# Side-chain changes in a minibinder for a cyanobacterial DUF4157 protein

The target was a DUF4157 domain-containing protein from Cyanobacteriota, possibly represented here by a single domain. Its binding site was largely helical, bordered by loops and a short strand, and mixed nonpolar surface with charged side chains.

Target sequence: MPLVRSLRQAGYTVLFAKPPVQGAYGATNARKKMVWLAPITVELGIARQALIHEAVHAAQGCPKGKLTTIGWSYGLLPVVEREMKGVLYRNYPHAKHDVEREAFMMQGHPKAFELIAAALKQRCR

Starting binder, 78 residues: MNLDDDPKTPKEREQAMFIFFQTGFVQKLEEAKNRKSVEKILRQLIRIAKKYNMKLSKQFKKFLKQLEKRYGIKIKFF

Modelled complex:
């Protein structure tokens, strides 16, 4: 899968295993350059979306492990925006809202693989 | 740090997990271009939600009902 190759070329270890956070579909540790994709995402039919989400965080975490936005702009469907806002408002500090929004936005972007691969190459050397 | 490393309670972790599921299917439905594809994705979504006893949010259920009405699809959510 091309996105997995892009992650590995950027120095990431990609694990097809349960993330260290209970119940998570995926995880990214940008400081250790590790990405997890939970096997249940295949059964749930969201493996592509989950991988895109984590790969955005992988790019956001280059070069030094702190997540910063890439700067992409793309409209989310209103239902996605409302659900995401509710979760972010209740559970996350404001500074994390923009990085999470980028990851959710890219899940539906028609050029997601290309844009993420370019960001990984540029930001992760 | 890990994905969604900020959710603090079991309820908050469950909400993050289910929103990830719901947003994934919303994006699949957005990419669908015809009634047949929408119906296939909706049946898959309902089958999986039932198998894993997933609770869909009120807003997500409203979105699904709007799609059923738009495309003339009749699917029981129970």
């Amino acid at each position: 899968m091309p996105l997995v190759r892009s992650l590995r070329q950027a120095g990431y270890t990609v694990l097809f295993a349960k993330p260290p956070v209970q119940g998570a579909y995926g995880a990214t540790n940008a400081r250790k350059k590790m990405v997890w994709l939970a096997p249940i995402t295949v059964e749930l039919g969201i493996a592509r979306q989950a991988l895109i989400h984590e790969a955005v965080h992988a790019a956001q975490g280059c070069p030094k492990g702190k997540l910063t936005t890439i700067g992409w702009s793309y409209g989310l469907l209103p239902v996605v925006e409302r659900e995401m806002k509710g979760v972010l408002y209740r559970n996350y500090p404001h500074a994390k809202h923009d990085v999470e929004r980028e990851a959710f936005m890219m899940q539906g972007h028609p050029k997601a693989f290309e844009l993420i691969a370019a960001a990984l190459k540029q930001r992760c050397r | 740090m890990n994905l969604d490393d900020d959710p603090k309670t079991p309820k908050e972790r469950e909400q993050a997990m289910f929103i990830f599921f719901q947003t994934g299917f919303v994006q699949k439905l957005e990419e669908a271009k015809n009634r047949k594809s929408v119906e296939k994705i909706l049946r898959q979504l309902i089958r999986i939600a039932k198998k894993y006893n997933m609770k869909l949010s009120k807003q997500f259920k409203k979105f699904l009902k709007q799609l059923e009405k738009r495309y003339g699809i009749k699917i029981k959510f129970f």

The binder's first helix supplied most of the contacts. Its Phe20 lay against the target's Tyr25, Ile46, Ala50, His53 and Phe104, while its Asp5 and Glu31 formed salt bridges with the target's Lys96 and Arg48.

All structures and effects described here were computed, not measured. Each mutant was made from, and compared with, the best design so far, called the working design.

## Phenylalanine 63 to methionine

For this binder, changing phenylalanine 63 to methionine was predicted to be binding-neutral. In the third helix, the ring had rested on the target's Val79, which methionine only grazed. The binder's Phe20 meanwhile gained contact with the target's Gln49. Close packing at position 63 appeared dispensable, but the change was not kept.

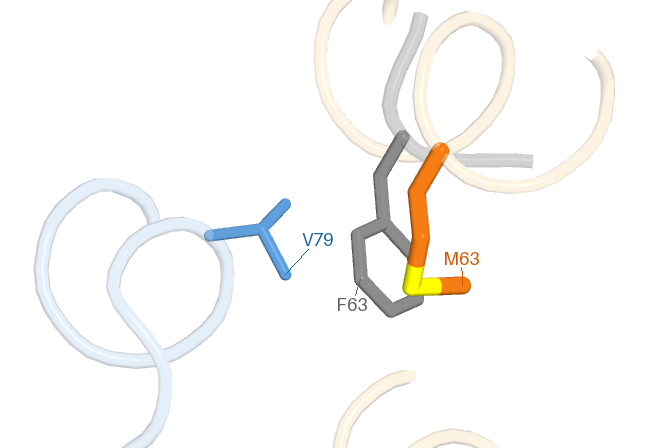
Phenylalanine 63 to methionine beside Val79, with the old side chain gray, the new one orange and target residues blue. Here and below, any dashes link polar atoms that lie close in one sampled model; the text follows the consensus of the predictions, so the two can differ.

## Leucine 3 to tyrosine, glutamate 12 to lysine

With leucine 3 changed to tyrosine and glutamate 12 to lysine, predicted association was on par with the working design. In the binder's opening loop, tyrosine retained leucine's contact with the target's Ala27 and also reached Pro20 and Val21. Lysine, like glutamate, lay against the target's Asn91 despite its opposite charge. The added contacts brought no net benefit, and neither change was retained.

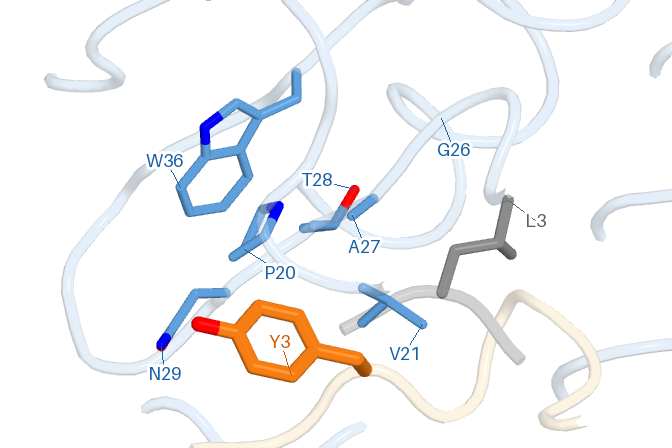
Leucine 3 to tyrosine near the target's Pro20, Val21 and Ala27.

## Tyrosine 52 to isoleucine, methionine 54 to glycine, phenylalanine 63 to tyrosine

Introducing tyrosine 52 to isoleucine, methionine 54 to glycine and phenylalanine 63 to tyrosine decreased the predicted affinity. The mutant could not be placed reliably and was discarded. In the second helix, Tyr52 had covered the target's Leu44 and hydrogen-bonded to Glu43, a bond isoleucine's side chain cannot make. Glycine may also have loosened the following loop, but the three effects could not be separated.

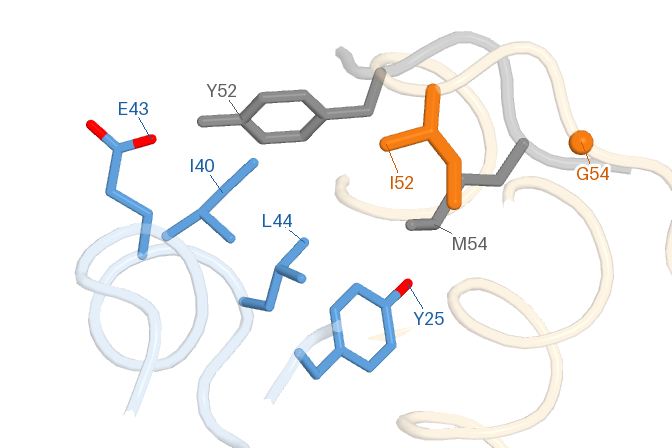
Tyrosine 52 to isoleucine and methionine 54 to glycine, overlaid on the earlier pose near the target's Tyr25, Glu43 and Leu44.

## Valine 26 to serine

Changing valine 26 to serine weakened modelled binding and left the pose uncertain. From the first helix, valine had nestled against the target's Leu77, Val79 and Val80. A small, polar serine probably covered this hydrophobic patch poorly, so valine stayed.

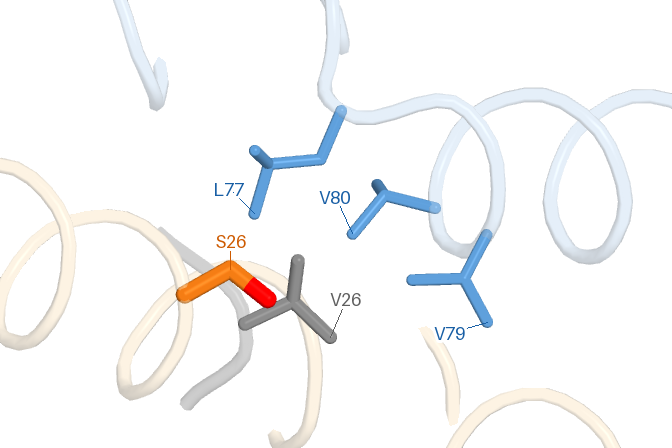
Valine 26 to serine facing the target's Leu77, Val79 and Val80.

## Leucine 3 to valine, phenylalanine 25 to glutamate

Swapping leucine 3 to valine and phenylalanine 25 to glutamate gave a weaker predicted binder, with no dependable pose. Leucine had touched the target's Ala27, and phenylalanine its Ile46. Placing a carboxylate against a hydrocarbon side chain was a plausible cost, though it was not tested alone. Both changes were dropped.

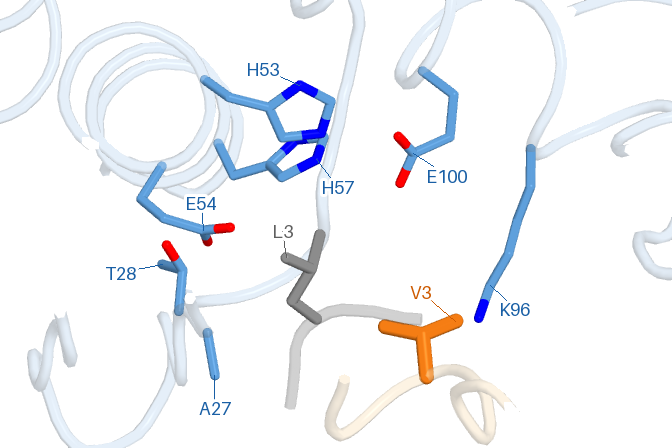
Leucine 3 to valine, superimposed on the earlier pose near the target's Ala27 and Thr28.

## Glutamate 12 to histidine, valine 26 to tryptophan, glutamine 59 to arginine

Together, glutamate 12 to histidine, valine 26 to tryptophan and glutamine 59 to arginine were expected to hinder binding. No clear pose emerged, and none was kept. Tryptophan may have crowded the patch that valine had fitted, while arginine put a positive charge where glutamine had met the target's Arg82. Histidine could also have disturbed the contact with the target's Asn91.

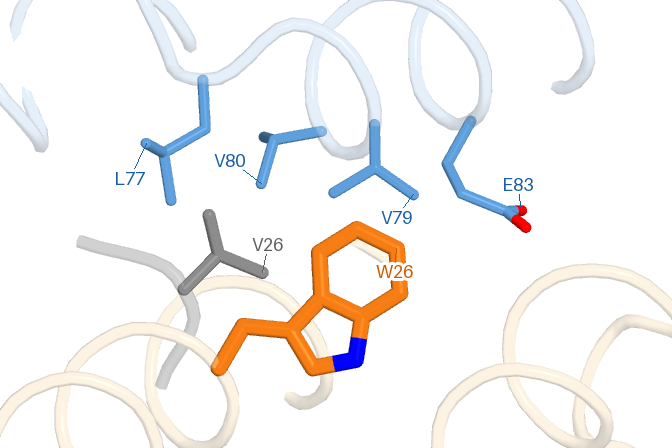
Valine 26 to tryptophan beside the target's Leu77, Val79, Val80 and Glu83.

## Leucine 3 to valine, glutamine 27 to glutamate

For the binder carrying leucine 3 to valine and glutamine 27 to glutamate, computed association roughly matched the working design. Residue 3 shifted from the target's Ala27 to Val21. Glutamate stayed against the target's Gln107 and Gly108 and added a hydrogen bond to the Gly108 backbone. The pair was not adopted, but this tolerance of valine suggested that Glu25 had caused the earlier loss.

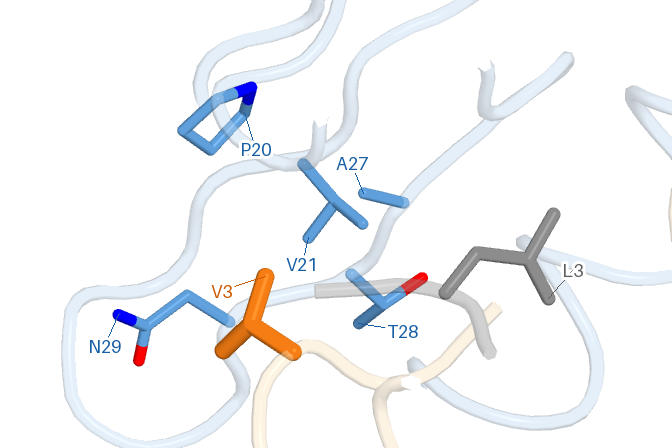
Leucine 3 to valine near the target's Val21 and Ala27, with the old binder laid onto the new pose.

## Phenylalanine 21 to serine, methionine 54 to histidine, phenylalanine 63 to leucine

Introducing phenylalanine 21 to serine, methionine 54 to histidine and phenylalanine 63 to leucine lowered the modelled affinity. The binder's Phe21 and Met54 had only skimmed the target around Tyr25 and Leu44, while Phe63 met Val79. Losing so much nonpolar bulk may have disturbed the binder's own packing. The mutant lacked a reliable pose and was set aside.

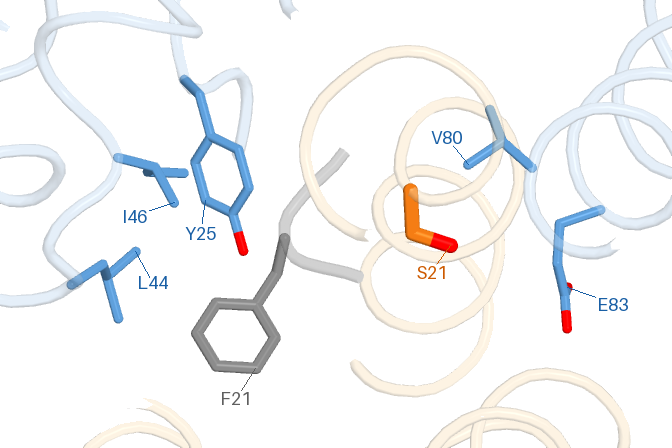
Phenylalanine 21 to serine, overlaid on the earlier pose near the target's Tyr25, Leu44 and Ile46.

## Glutamate 12 to threonine

Changing glutamate 12 to threonine weakened predicted binding, leaving the placement unresolved, and was rejected. The contact with the target's Asn91 did not readily explain this, and lysine had been tolerated here in a double mutant. Threonine, being branched near the backbone, may have suited the first helix less well than either long side chain.

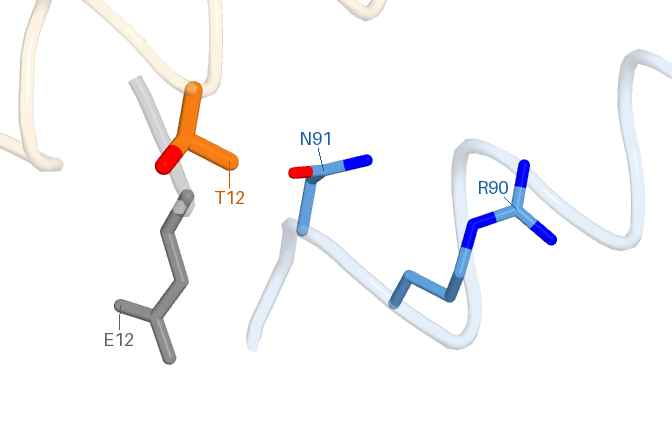
Glutamate 12 to threonine beside the target's Arg90 and Asn91.

## Phenylalanine 21 to serine

On its own, phenylalanine 21 to serine produced a weaker computed binder without a trustworthy pose. This change could therefore have sufficed to impair the earlier triple mutant. Since the ring made only glancing contact with the target's Tyr25, Leu44 and Ile46, it may have served to support neighbouring binder side chains. Phenylalanine was retained.

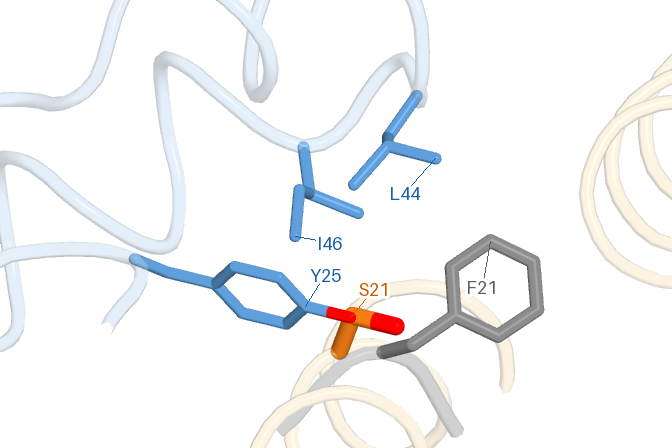
Phenylalanine 21 to serine, placed on the earlier pose beside the target's Tyr25, Leu44 and Ile46.

## Lysine 28 to tyrosine, glutamate 31 to glycine

For this binder, lysine 28 to tyrosine with glutamate 31 to glycine was predicted to hinder binding. Lysine had hydrogen-bonded to the backbone of the target's Gly45, and glutamate had paired with Arg48. Glycine cannot form that salt bridge and tends to destabilize helices. Either change might explain the uncertain pose, and both were abandoned.

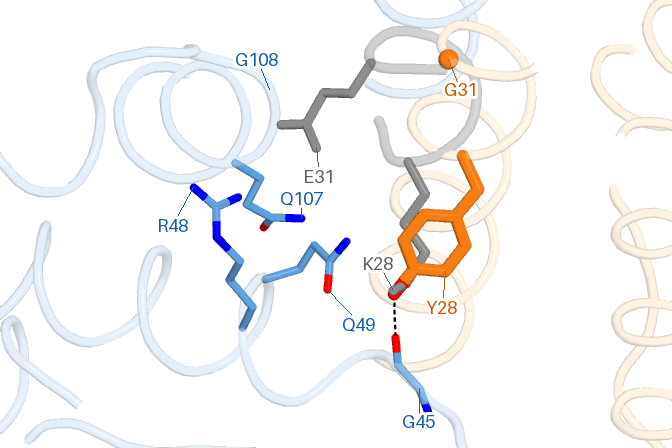
Lysine 28 to tyrosine and glutamate 31 to glycine near the target's Gly45 and Arg48.

## Phenylalanine 18 to glutamate

With phenylalanine 18 changed to glutamate, predicted association was favored over the working design. Neither side chain touched the target consistently, so contacts did not explain the gain. A charged residue may simply have suited this spot on the first helix better than an aromatic ring. The mutant became the working design.

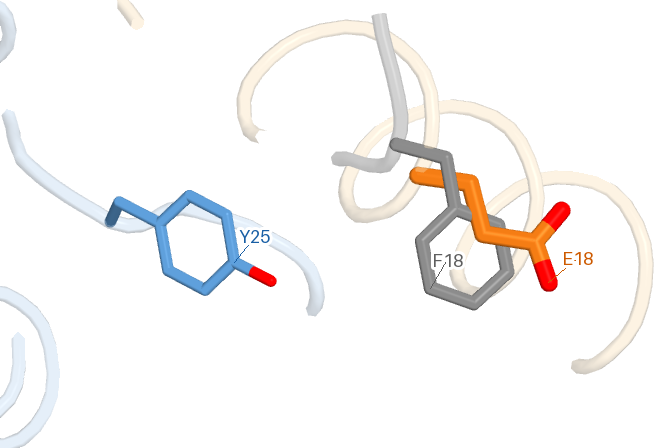
Phenylalanine 18 to glutamate, shown with the target's Tyr25.

## Glutamine 15 to histidine, valine 26 to tryptophan, methionine 54 to leucine

Introducing glutamine 15 to histidine, valine 26 to tryptophan and methionine 54 to leucine sharply decreased the predicted affinity. The mutant had no credible pose and was discarded. The binder's Gln15 and Met54 had merely brushed the target, whereas Val26 sat against its Val80. Crowding by tryptophan was again a suspect, although that change was never isolated.

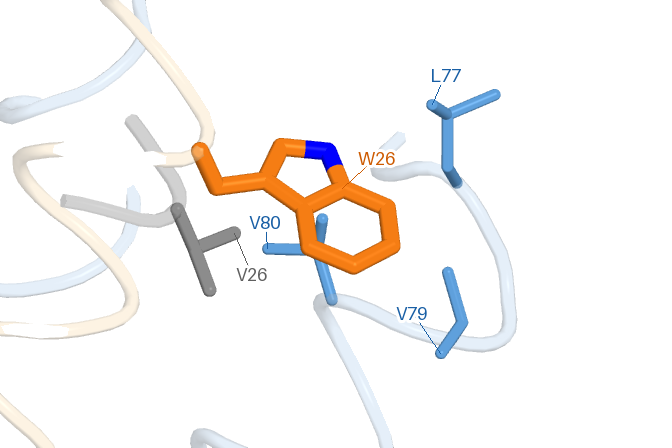
Valine 26 to tryptophan against the target's Leu77, Val79 and Val80.

## Methionine 17 to phenylalanine

Changing methionine 17 to phenylalanine weakened computed binding. Methionine had lain along the target's Gly23 and Tyr25. Phenylalanine kept Tyr25, made a backbone hydrogen bond to it and reached Leu44, but lost Gly23. The flexible methionine perhaps followed this target loop better than a rigid ring, and it stayed.

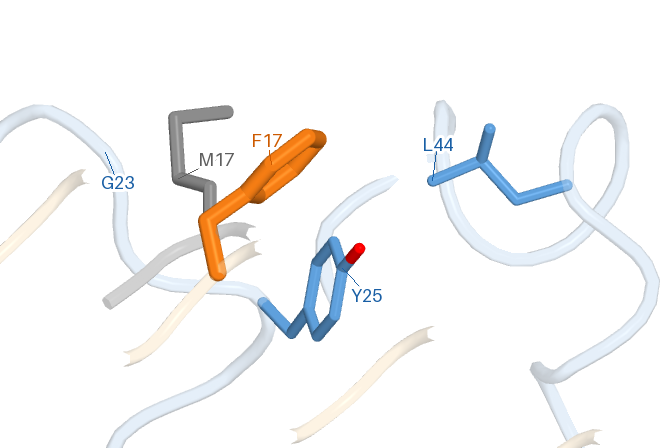
Methionine 17 to phenylalanine among the target's Gly23, Tyr25 and Leu44.

## Arginine 13 to lysine, glycine 24 to arginine

Swapping arginine 13 to lysine and glycine 24 to arginine left a much weaker predicted binder that could not be placed with confidence. The first change was conservative, at a position just touching the target's Gln22. The second put a long, charged side chain where glycine had faced the target's Ile46, Gln49 and Gln107, making crowding the likelier cause. Neither was kept.

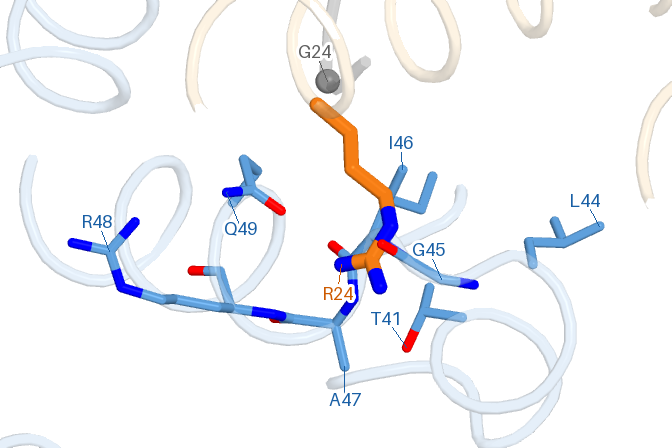
Glycine 24 to arginine, overlaid on the earlier pose near the target's Ile46 and Gln49.

## Leucine 3 to tyrosine, tyrosine 52 to isoleucine

Leucine 3 to tyrosine combined with tyrosine 52 to isoleucine was expected to hinder binding severely. The pose was unreliable, and the pair was dropped. Leucine had been touching the target's Asn29, and tyrosine had been tolerated in its place earlier. Suspicion thus fell on losing Tyr52, with its hydrogen bond to the target's Glu43 and its cover over Leu44.

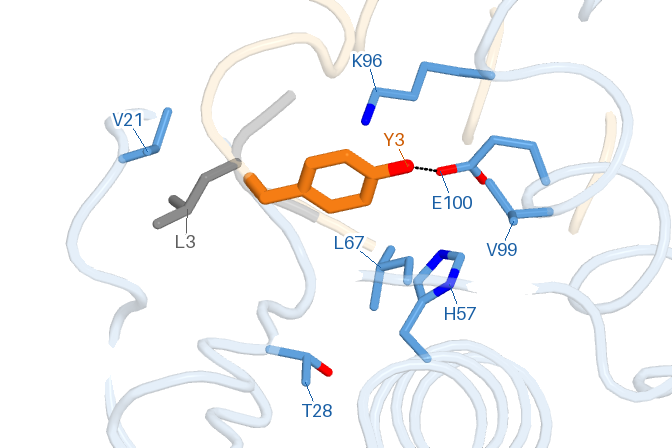
Leucine 3 to tyrosine, shown with the target's Val21, Thr28, His57 and Lys96.

## Glycine 24 to alanine, phenylalanine 25 to tyrosine

For the binder carrying glycine 24 to alanine and phenylalanine 25 to tyrosine, modelled association was strongly favored over the working design. Alanine settled against the target's Ile46 and Gln49, which glycine had scarcely reached, and probably steadied the helix. Tyrosine preserved the ring's contact with Ile46 and added a hydrogen bond to the backbone of the target's Leu44. Elsewhere, the binder's Leu3 gained the target's Pro20 and Trp36. The individual contributions were unknown, and both changes were carried forward.

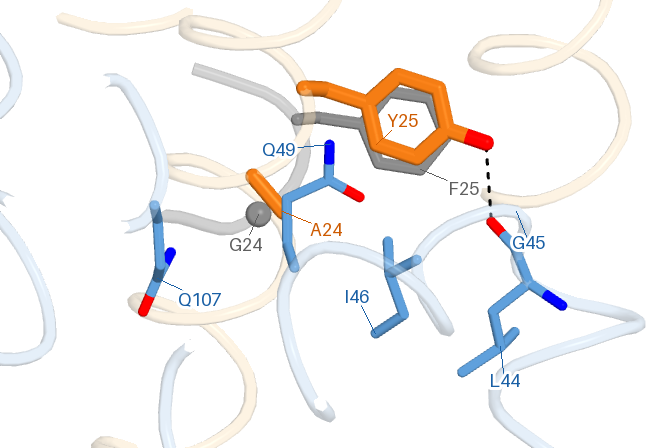
Glycine 24 to alanine and phenylalanine 25 to tyrosine beside the target's Leu44, Ile46 and Gln49.

## Arginine 13 to glutamine, isoleucine 19 to histidine, glutamine 27 to glutamate

Introducing arginine 13 to glutamine, isoleucine 19 to histidine and glutamine 27 to glutamate increased the predicted affinity. Residue 13 moved from the target's Val21 and Gln22 to Gly23. Histidine kept isoleucine's contact with the target's Val87, reached Gly86 and hydrogen-bonded to Glu83, as the binder's Gln22 now did too. Glutamate remained against the target's Gln107 and Gly108 but lacked glutamine's hydrogen bonds.

Better polar pairing with Glu83 may have outweighed these losses and others at the target's Asn91 and Tyr92, though no single change could be credited. All three were kept.

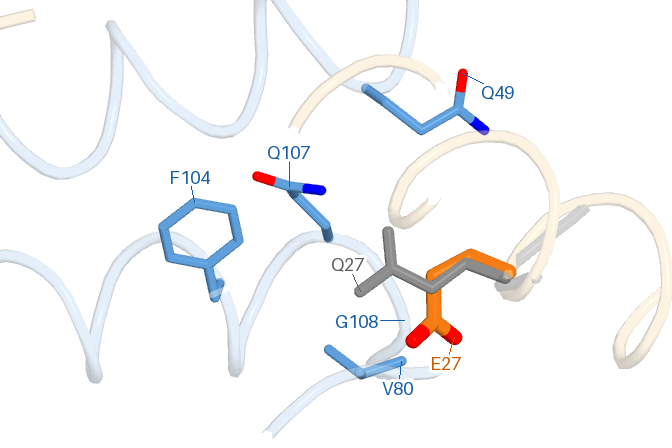
Glutamine 27 to glutamate near the target's Phe104, Gln107 and Gly108.

## The resulting design

This last mutant was the best overall, with a confidently modelled interface and far better predicted binding than the start. It carried Gln13, Glu18, His19, Ala24, Tyr25 and Glu27, all in the first helix.

Final binder: MNLDDDPKTPKEQEQAMEHFFQTAYVEKLEEAKNRKSVEKILRQLIRIAKKYNMKLSKQFKKFLKQLEKRYGIKIKFF

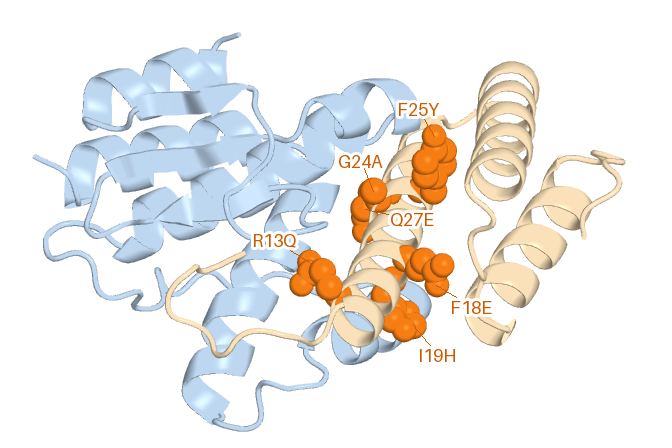
The final complex, with the target pale blue, the binder pale orange and side chains differing from the start as orange spheres.

## What the target wants from a binder

The predictions favored a first helix with closely fitted nonpolar side chains. Binder Phe20, never varied, made the broadest contact. Around it, the preferred residues were a flexible methionine at 17, phenylalanine at 21 and a compact valine at 26 for the target's Val79 and Val80. Alanine at 24 and tyrosine at 25 together suited the surface around the target's Ile46.

The favored design also answered the target's charges, with His19, Gln22 and Ser57 at the target's Glu83, Tyr52 and Lys51 at its Glu43, Glu31 at its Arg48 and Asp5 at its Lys96. Glutamate was preferred to phenylalanine at binder position 18, while positions 3, 27 and 63 allowed some variation.

Single changes argued against threonine at binder position 12, phenylalanine at 17 and serine at 21 or 26. Combined changes counselled, less certainly, against arginine at 24, glutamate at 25, tryptophan at 26, isoleucine at 52 and replacing Lys28 and Glu31 together.